# Antibody replacements against the redox-active protein YtxJ

The target was the bacillithiol system redox-active protein YtxJ from Flavobacteriia.

Target sequence: MKGVLPLTSVEELDKLDAHSNEGEGVLIYKHSTRCFISTMAERRLKDWDTGVLPIYYLDLLRYRDVSNEVSRRYGIQHQSPQLLWIKGGKCVEHTSHHGVSSEEIMDWMSHA

Starting antibody Fv, with heavy chain (HC) and light chain (LC) each numbered sequentially: VH: DVQLQESGPSLVKPSQTLSLTCSVTGDSITIDYWSWIRKFPGNRLEYMGYVDSDGGAFYNPSLKSRISITRDTSKNQYYLDLNSVTTEDTATYYCANYAGAYWGQGTLVTVSA VL: DIVLTQSPATLSVTPGNSVSLSCRASQSVGDDLHWYQQKSHESPRLLIKFANELESGIPSRFSGSGSGTDFTLSINSVETEDFGMYFCQQIYTMHPTFGGGTKLEIK

The two are predicted to dock like this:
Amino acid sequence: MKGVLPLTSVEELDKLDAHSNEGEGVLIYKHSTRCFISTMAERRLKDWDTGVLPIYYLDLLRYRDVSNEVSRRYGIQHQSPQLLWIKGGKCVEHTSHHGVSSEEIMDWMSHA
Amino acid sequence: DVQLQESGPSLVKPSQTLSLTCSVTGDSITIDYWSWIRKFPGNRLEYMGYVDSDGGAFYNPSLKSRISITRDTSKNQYYLDLNSVTTEDTATYYCANYAGAYWGQGTLVTVSA
Amino acid sequence: DIVLTQSPATLSVTPGNSVSLSCRASQSVGDDLHWYQQKSHESPRLLIKFANELESGIPSRFSGSGSGTDFTLSINSVETEDFGMYFCQQIYTMHPTFGGGTKLEIK
Repeated sequence: MKGVLPLTSVEELDKLDAHSNEGEGVLIYKHSTRCFISTMAERRLKDWDTGVLPIYYLDLLRYRDVSNEVSRRYGIQHQSPQLLWIKGGKCVEHTSHHGVSSEEIMDWMSHA
Repeated sequence: DVQLQESGPSLVKPSQTLSLTCSVTGDSITIDYWSWIRKFPGNRLEYMGYVDSDGGAFYNPSLKSRISITRDTSKNQYYLDLNSVTTEDTATYYCANYAGAYWGQGTLVTVSA
Repeated sequence: DIVLTQSPATLSVTPGNSVSLSCRASQSVGDDLHWYQQKSHESPRLLIKFANELESGIPSRFSGSGSGTDFTLSINSVETEDFGMYFCQQIYTMHPTFGGGTKLEIK
């Protein structure tokens, strides 16, 4: 995926949380590089305009500790793959598995 | 390379539970989604369900009251339990990864009195 | 459930000729459609993923096309090892489904 921001540490998650106070917030995208469902999710996100809503990319196989902290901080049970909308330091929408898509983000924003 | 092998009984009586095991070698079951699929006489395939990379299970709605798919990560195995079987459950049962790239050889299960 | 309708049910062909197999979905599945081959006494074999991506190790005489609701598997110059069953599968929803299959047999 192009135009995404890497999320590789809890320090970067603190920066993400602050970034979520700007514009319409930010997205966290949890991806497993060896999982076919994550391949489907990535394909369904390929046309998303990261200028509209930035995406932080989290590699689940490398950064499990960061994934655990995302779940703890925002109170959302971990799923793989998973997409979370963080706005004002809170998770306002989330989806997982087959629900991870640009279409789902557009739906969220149309009802926000 | 990833290999899958089904094991379990070849004959089950009506009203009993059909229990199968899929043994996975060559990769950890925690990194992918894993499926059960069956083929009926007459060459009709039915997707029964899968377990995700975190152990969550998802089922064919037509089977939802009778099916359970679980896993044991320490044994690198996942399981099918199908309750209250009838002769209509006679089929060849396959385990496969979600993408369909790796399949077990299949095991014929006959449900008969 | 998304229903996949495959046609024809049986297709007879002389080796060397080309064929096309149809799969029609009851609603759009985007490009989330796979094609499988299954020969007698064998497990299914993935041929095409995501409507048109050839799986590694599959001969280039196989190809897939279509999107949405109408999909086609093409076999250019059928060989004797190609006879058997062909299934489409959608993976668009959380409940994947298979088509009813097309039997490819020697004419």

All structures and binding effects described here were computed, and none was measured.

1. The first mutant combined HC S53M and HC A99G, and predicted binding improved over the starting design. In CDR-H2, HC S53 had only grazed target S80, whereas the longer methionine packed against target S32, C35 and S80. In CDR-H3, glycine gave up most of the contact that HC A99 had made with target F36. Target H97 also lost a hydrogen bond from HC Y33 and packing from HC F58. The methionine's reach offered a plausible explanation, but neither replacement was tested alone. This mutant became the template, the design on which further replacements were made.

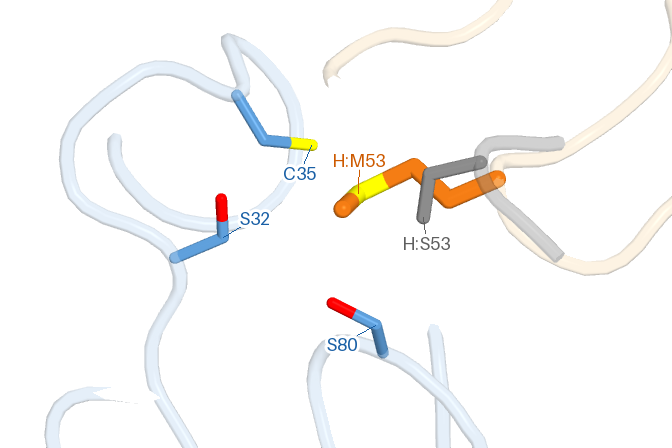
HC S53M beside target S32, C35 and S80, with the old side chain gray, the new one orange and target residues blue. Here and below, any dashes link polar atoms that lie close in one sampled model; some don't hold up in repeat predictions, and the text doesn't count them.

2. Once HC Y33F and LC M94A were introduced, the antibody became a tighter binder in the prediction. Without its hydroxyl, HC residue 33 in CDR-H1 lost a hydrogen bond to the backbone of target S80 but still packed on target C35, I37 and H97. LC A94 in CDR-L3 barely reached target H98, which the methionine had packed against. HC D52 traded its hydrogen bond to target H97 for packing, and HC F58 regained contact there. These shifts did not clearly explain the gain. Both replacements entered the template.

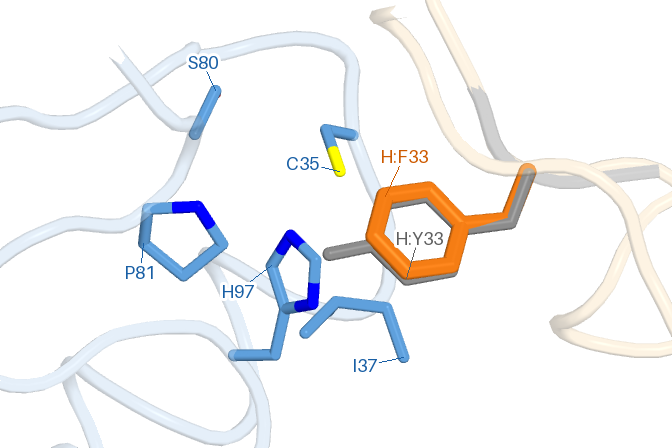
HC Y33F with target C35, I37, S80, P81 and H97.

3. With HC D27K and HC F33L, predicted affinity for the target decreased sharply. No reliable pose emerged, so the new contacts were unknown. In the template, HC D27 in CDR-H1 formed a salt bridge with target R34, and lysine would have set one positive charge against another. Leucine also removed the ring lying against target C35, I37 and H97. Either could have been costly, and the template was kept.

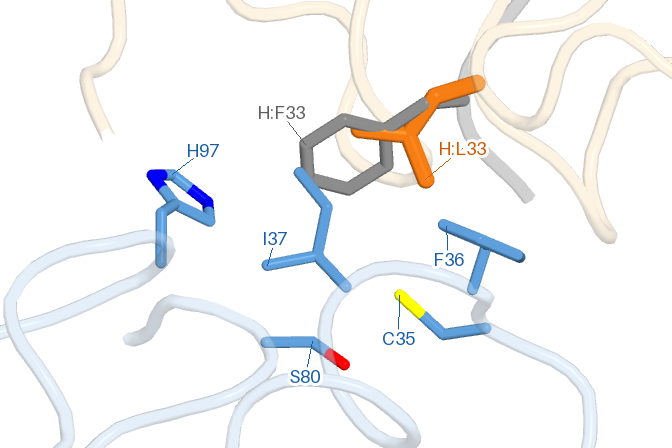
HC F33L with target C35, F36, I37, S80 and H97.

4. The pair HC F33Y and HC D52L was likely a major setback for predicted binding. The tyrosine hydrogen-bonded to target H97 and the backbone of target S80, although its ring no longer packed on H97. Leucine in CDR-H2 packed on that histidine as the aspartate had. A polar side chain may have suited this spot better, but the contacts did not account for so large a loss. Neither replacement was retained.

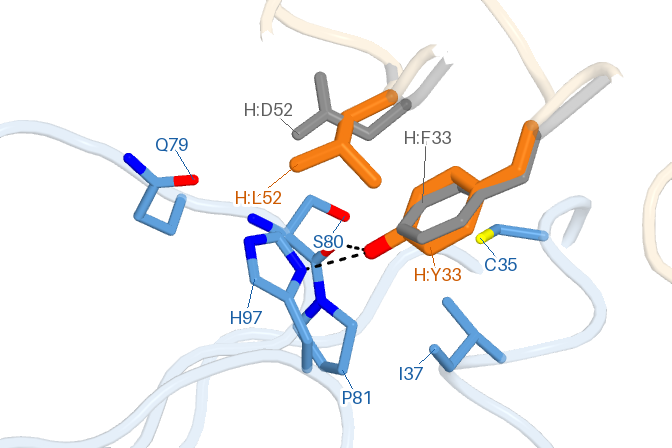
HC F33Y and HC D52L with target C35, I37, Q79, S80, P81 and H97.

5. For HC F33I with HC F58V, modelled binding deteriorated greatly relative to the template. Isoleucine still packed on target C35 and I37 but lost H97, and valine in CDR-H2 made no stable contact. HC D52 also left target H97, and HC D32 lost a hydrogen bond to the backbone of target F36. The short, branched side chains probably could not enclose the histidine as the two rings had. The template stood.

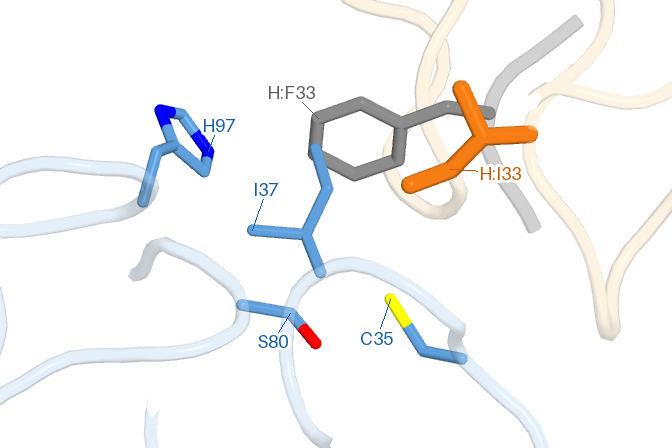
HC F33I with target C35, I37, S80 and H97.

6. Once LC E53D was introduced, the antibody was predicted to be neither an appreciably tighter nor a weaker binder. The glutamate in CDR-L2 had formed a salt bridge with target R43, while the shorter aspartate made no lasting contact. LC D32 gained packing on target M40. The bridge thus appeared dispensable, perhaps because LC D31 also paired with that arginine. The template kept its glutamate.

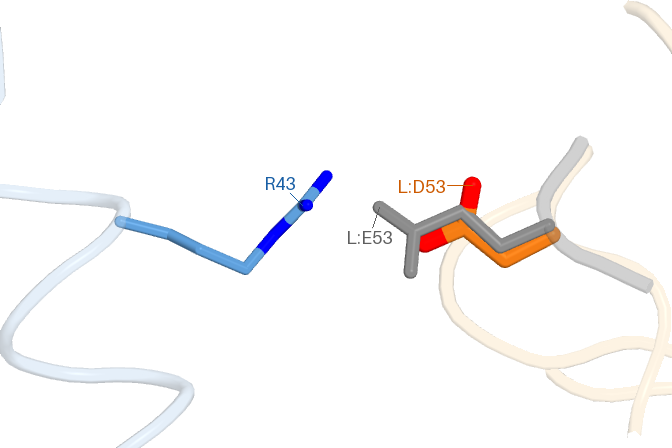
LC E53D beside target R43.

7. The computed affinity of the mutant carrying HC D54N and LC F50L decreased. In CDR-H2, HC D54 had only skirted target H78, Q79 and S80, and asparagine added a hydrogen bond to the H78 backbone. In CDR-L2, LC F50 had spanned the helical target residues F36, T39, M40 and R43, but leucine reached only F36 and R43. LC D32 gained packing on target M40, while HC D32 and HC Y98 lost their contacts with target F36. Thinner coverage of the helix was a plausible cause, though not an isolated one. The pair was dropped.

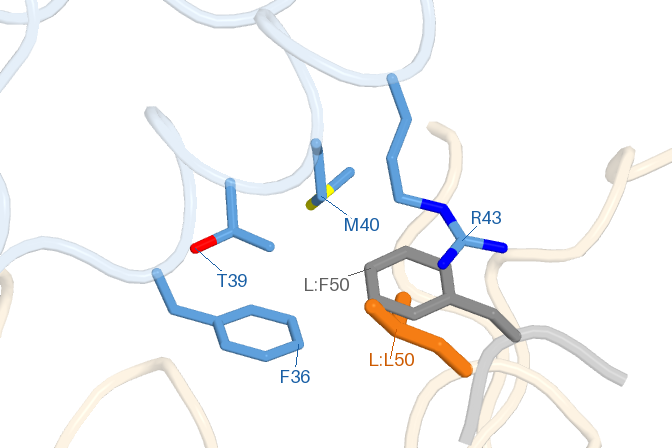
LC F50L with target F36, T39, M40 and R43.

8. Restoring two starting residues, through HC F33Y and HC G99A, was a predicted setback. Tyrosine recovered its hydrogen bond to the backbone of target S80, and alanine again packed on target F36. However, HC D32 lost its bond to the F36 backbone, and HC D52 lost its packing on target H97. The extra hydroxyl or methyl may have displaced these neighbours, so a contact gained locally need not have helped overall. The template was unchanged.

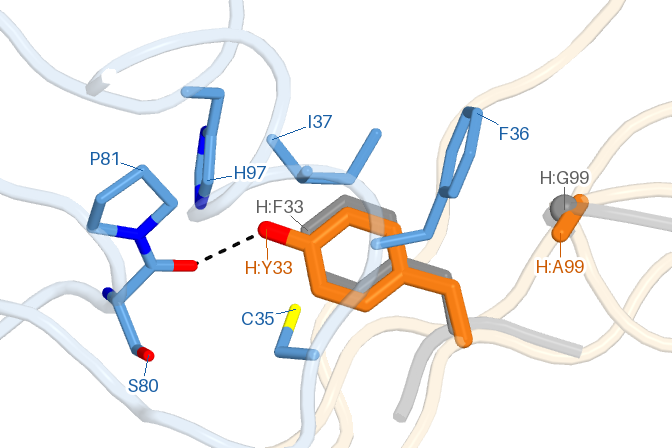
HC F33Y and HC G99A with target C35, F36, I37, S80, P81 and H97.

9. With LC F50P alone, predicted binding deteriorated. Proline touched only target F36, giving up T39, M40 and R43. LC D32 took over the salt bridge to target R43 from LC E53 and packed on target M40, and LC Y92 packed on target R44. HC D32 again lost its backbone bond to target F36. The rearranged contacts apparently could not substitute for a broad aromatic face, and the template kept phenylalanine.

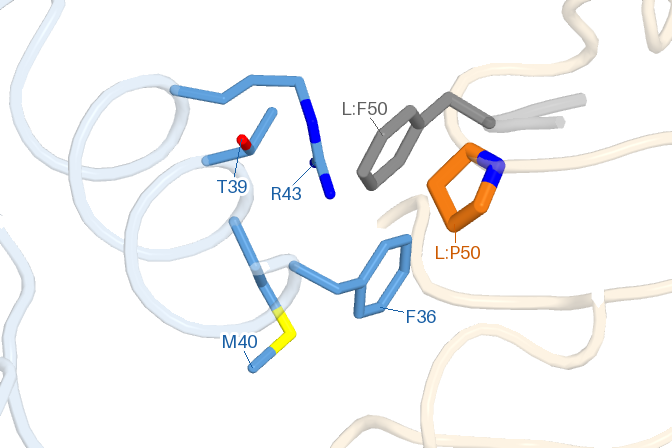
LC F50P with target F36, T39, M40 and R43.

10. Once LC D32I was introduced, the antibody became a weaker binder in the model. The aspartate in CDR-L1 had formed a salt bridge with target R44. Isoleucine packed on target M40 instead, while LC I91 lost that contact and LC Y92 gained packing on target R44. Unlike the bridge removed in mutant 6, this one seemed to matter, possibly because no other acid paired with this arginine. The replacement was discarded.

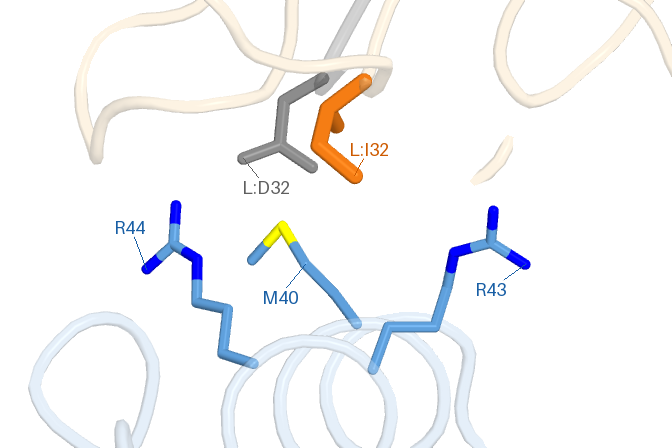
LC D32I with target M40, R43 and R44.

11. The LC F50N mutant's predicted affinity decreased. Asparagine packed on and hydrogen-bonded to target R43 but left F36, T39 and M40. As with proline, LC D32 replaced LC E53 in bridging to target R43, and HC D32 lost its bond to target F36. All three smaller residues tried here covered less of the helix, suggesting that it needed a large nonpolar surface more than another hydrogen bond. The template stood.

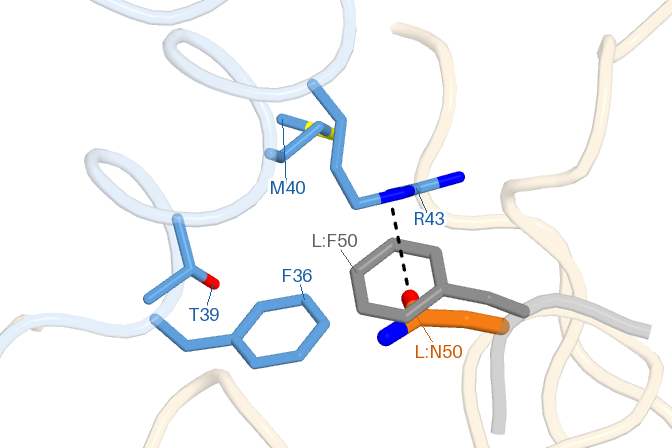
LC F50N with target F36, T39, M40 and R43.

12. HC D54E was likely an improvement in predicted binding. Where aspartate had barely reached the target loop, glutamate packed on target H78 and Q79 and hydrogen-bonded to the backbone of target S80. The charge was unchanged, so the benefit probably came from the extra methylene, which brought the carboxylate within reach. This mutant became the template.

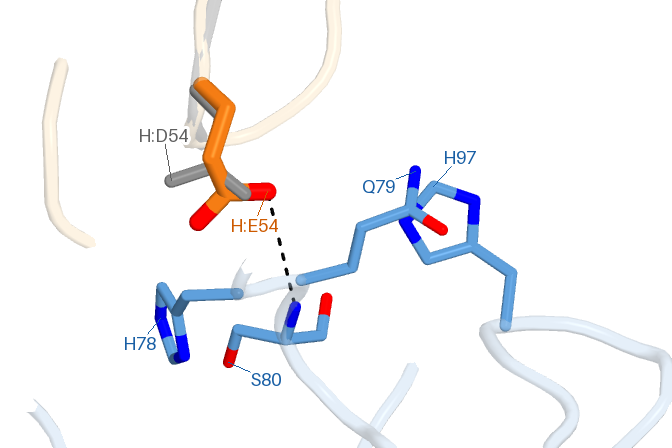
HC D54E with target H78, Q79, S80 and H97.

13. For HC Y98S with HC G99R, predicted binding deteriorated severely, and the complex could not be modelled with confidence. In the template, HC Y98 in CDR-H3 packed on target F36 and I37 and hydrogen-bonded to target H98. Serine was presumably too short for either role, while arginine would have put bulk and charge beside the nonpolar target F36. The two effects could not be separated, and neither replacement was kept.

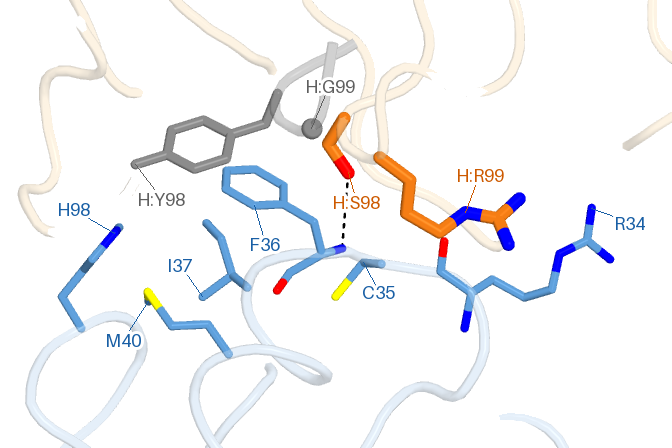
HC Y98S and HC G99R with target R34, C35, F36, I37, M40 and H98.

14. Once LC H34K was introduced, the antibody was expected to bind more tightly. The histidine in CDR-L1 had packed on target F36. Lysine hardly touched it, but the framework residue LC K49 now packed there. HC D32 lost its bond to the backbone of target F36, and HC F33 lost contact with target C35. The benefit may have been indirect, through repacking around the target ring, but the contacts left it largely unexplained. The replacement joined the template.

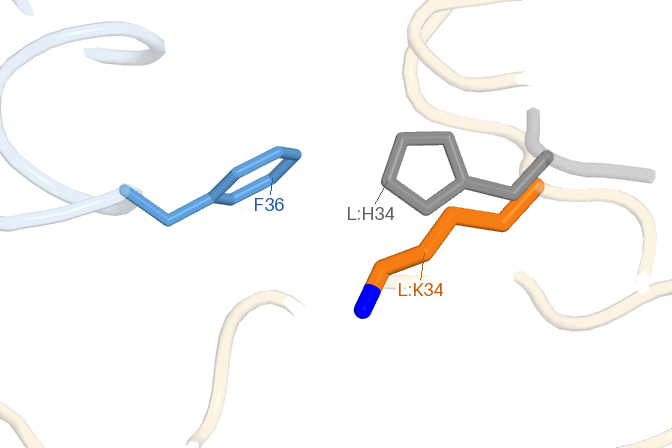
LC H34K beside target F36.

15. The HC E54I mutant's modelled affinity decreased. In the current template, the glutamate packed on target H78 and Q79 and hydrogen-bonded to H78 and the S80 backbone. Isoleucine retained only the packing on target Q79. Together with mutant 12, this suggested that the loop called for both length and a polar tip. Glutamate was retained.

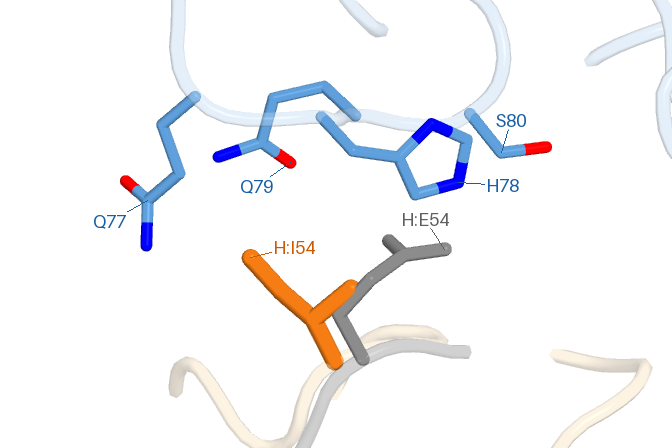
HC E54I with target Q77, H78, Q79 and S80.

16. The combination of HC Y98F and LC Y92P was likely a setback for computed binding. Phenylalanine preserved the packing on target F36 and I37 but lost the hydrogen bond to target H98. In CDR-L3, LC Y92 had bonded through its backbone to target R44, whereas proline only brushed target M40, R44 and H98, perhaps because it constrained the loop. HC E54 gained a hydrogen bond to target S80. Either lost bond could have explained the result, and the template remained.

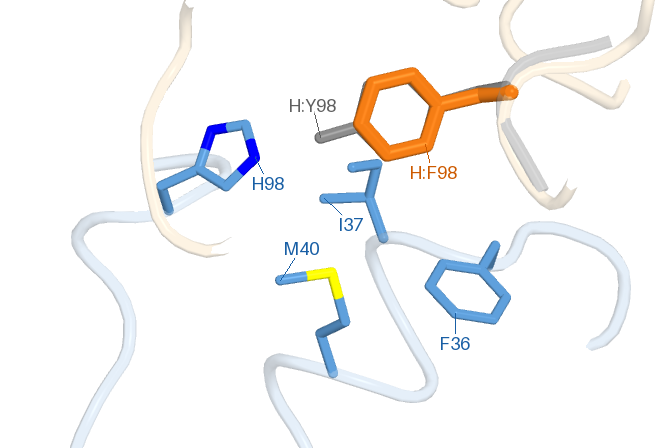
HC Y98F with target F36, I37, M40 and H98.

17. With HC M53Y and LC Y92F, predicted binding deteriorated greatly. LC F92 kept the backbone hydrogen bond to target R44. HC Y53, however, packed on target L60 and abandoned the methionine's site among target S32, C35 and S80. New packing of HC F33 on target C35, and of HC Y50 and HC Y98 on target H98, did not compensate. The rigid ring may not have fitted where a flexible chain had, although it was not tested alone. The pair was rejected.

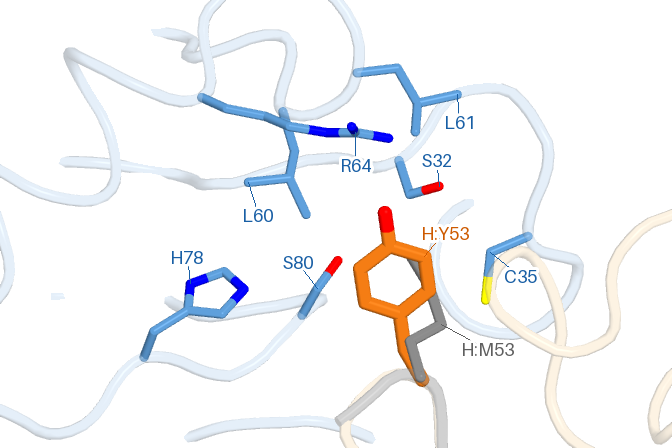
HC M53Y with target S32, C35, L60, L61, R64, H78 and S80.

The best design overall was mutant 14, carrying HC Y33F, HC S53M, HC D54E, HC A99G, LC H34K and LC M94A. Its interface was modelled confidently, and it was predicted to bind far better than the starting design.

Final sequence: VH: DVQLQESGPSLVKPSQTLSLTCSVTGDSITIDFWSWIRKFPGNRLEYMGYVDMEGGAFYNPSLKSRISITRDTSKNQYYLDLNSVTTEDTATYYCANYGGAYWGQGTLVTVSA VL: DIVLTQSPATLSVTPGNSVSLSCRASQSVGDDLKWYQQKSHESPRLLIKFANELESGIPSRFSGSGSGTDFTLSINSVETEDFGMYFCQQIYTAHPTFGGGTKLEIK

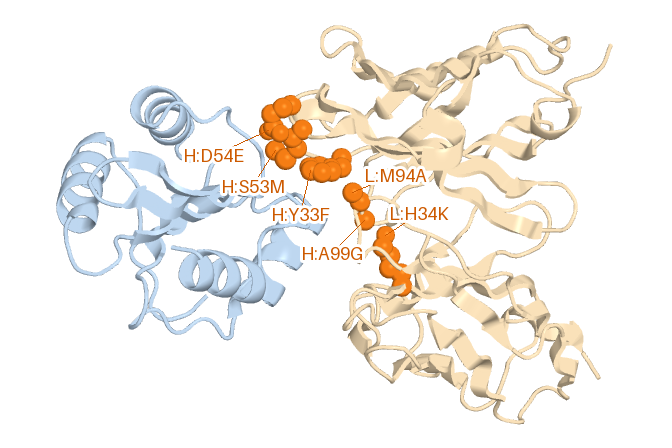
The final complex, with the target pale blue, the antibody pale orange and side chains that differ from the start as orange spheres.

The predictions favored aromatic cover for the target's helical patch, with phenylalanine at LC 50 across target F36, T39, M40 and R43, and tyrosine at HC 98 against target F36, I37 and H98. Lysine was preferred to histidine at LC 34. Along the target loops, a long, acidic glutamate at HC 54 suited H78, Q79 and S80. Evidence from paired replacements also favored phenylalanines at HC 33 and HC 58 around target H97, a flexible methionine at HC 53, and glycine at HC 99.

Acids faced the target's arginines: LC D32 at R44, HC D27 at R34, and LC D31 at R43, where the bridge from LC E53 appeared optional. The predictions argued against shrinking the interface rings and against hydrophobic replacements for LC D32 or HC E54. Less certainly, they disfavored losing the acids at HC 27 and HC 52, adding bulk at HC 53 or HC 99, and placing proline at LC 92.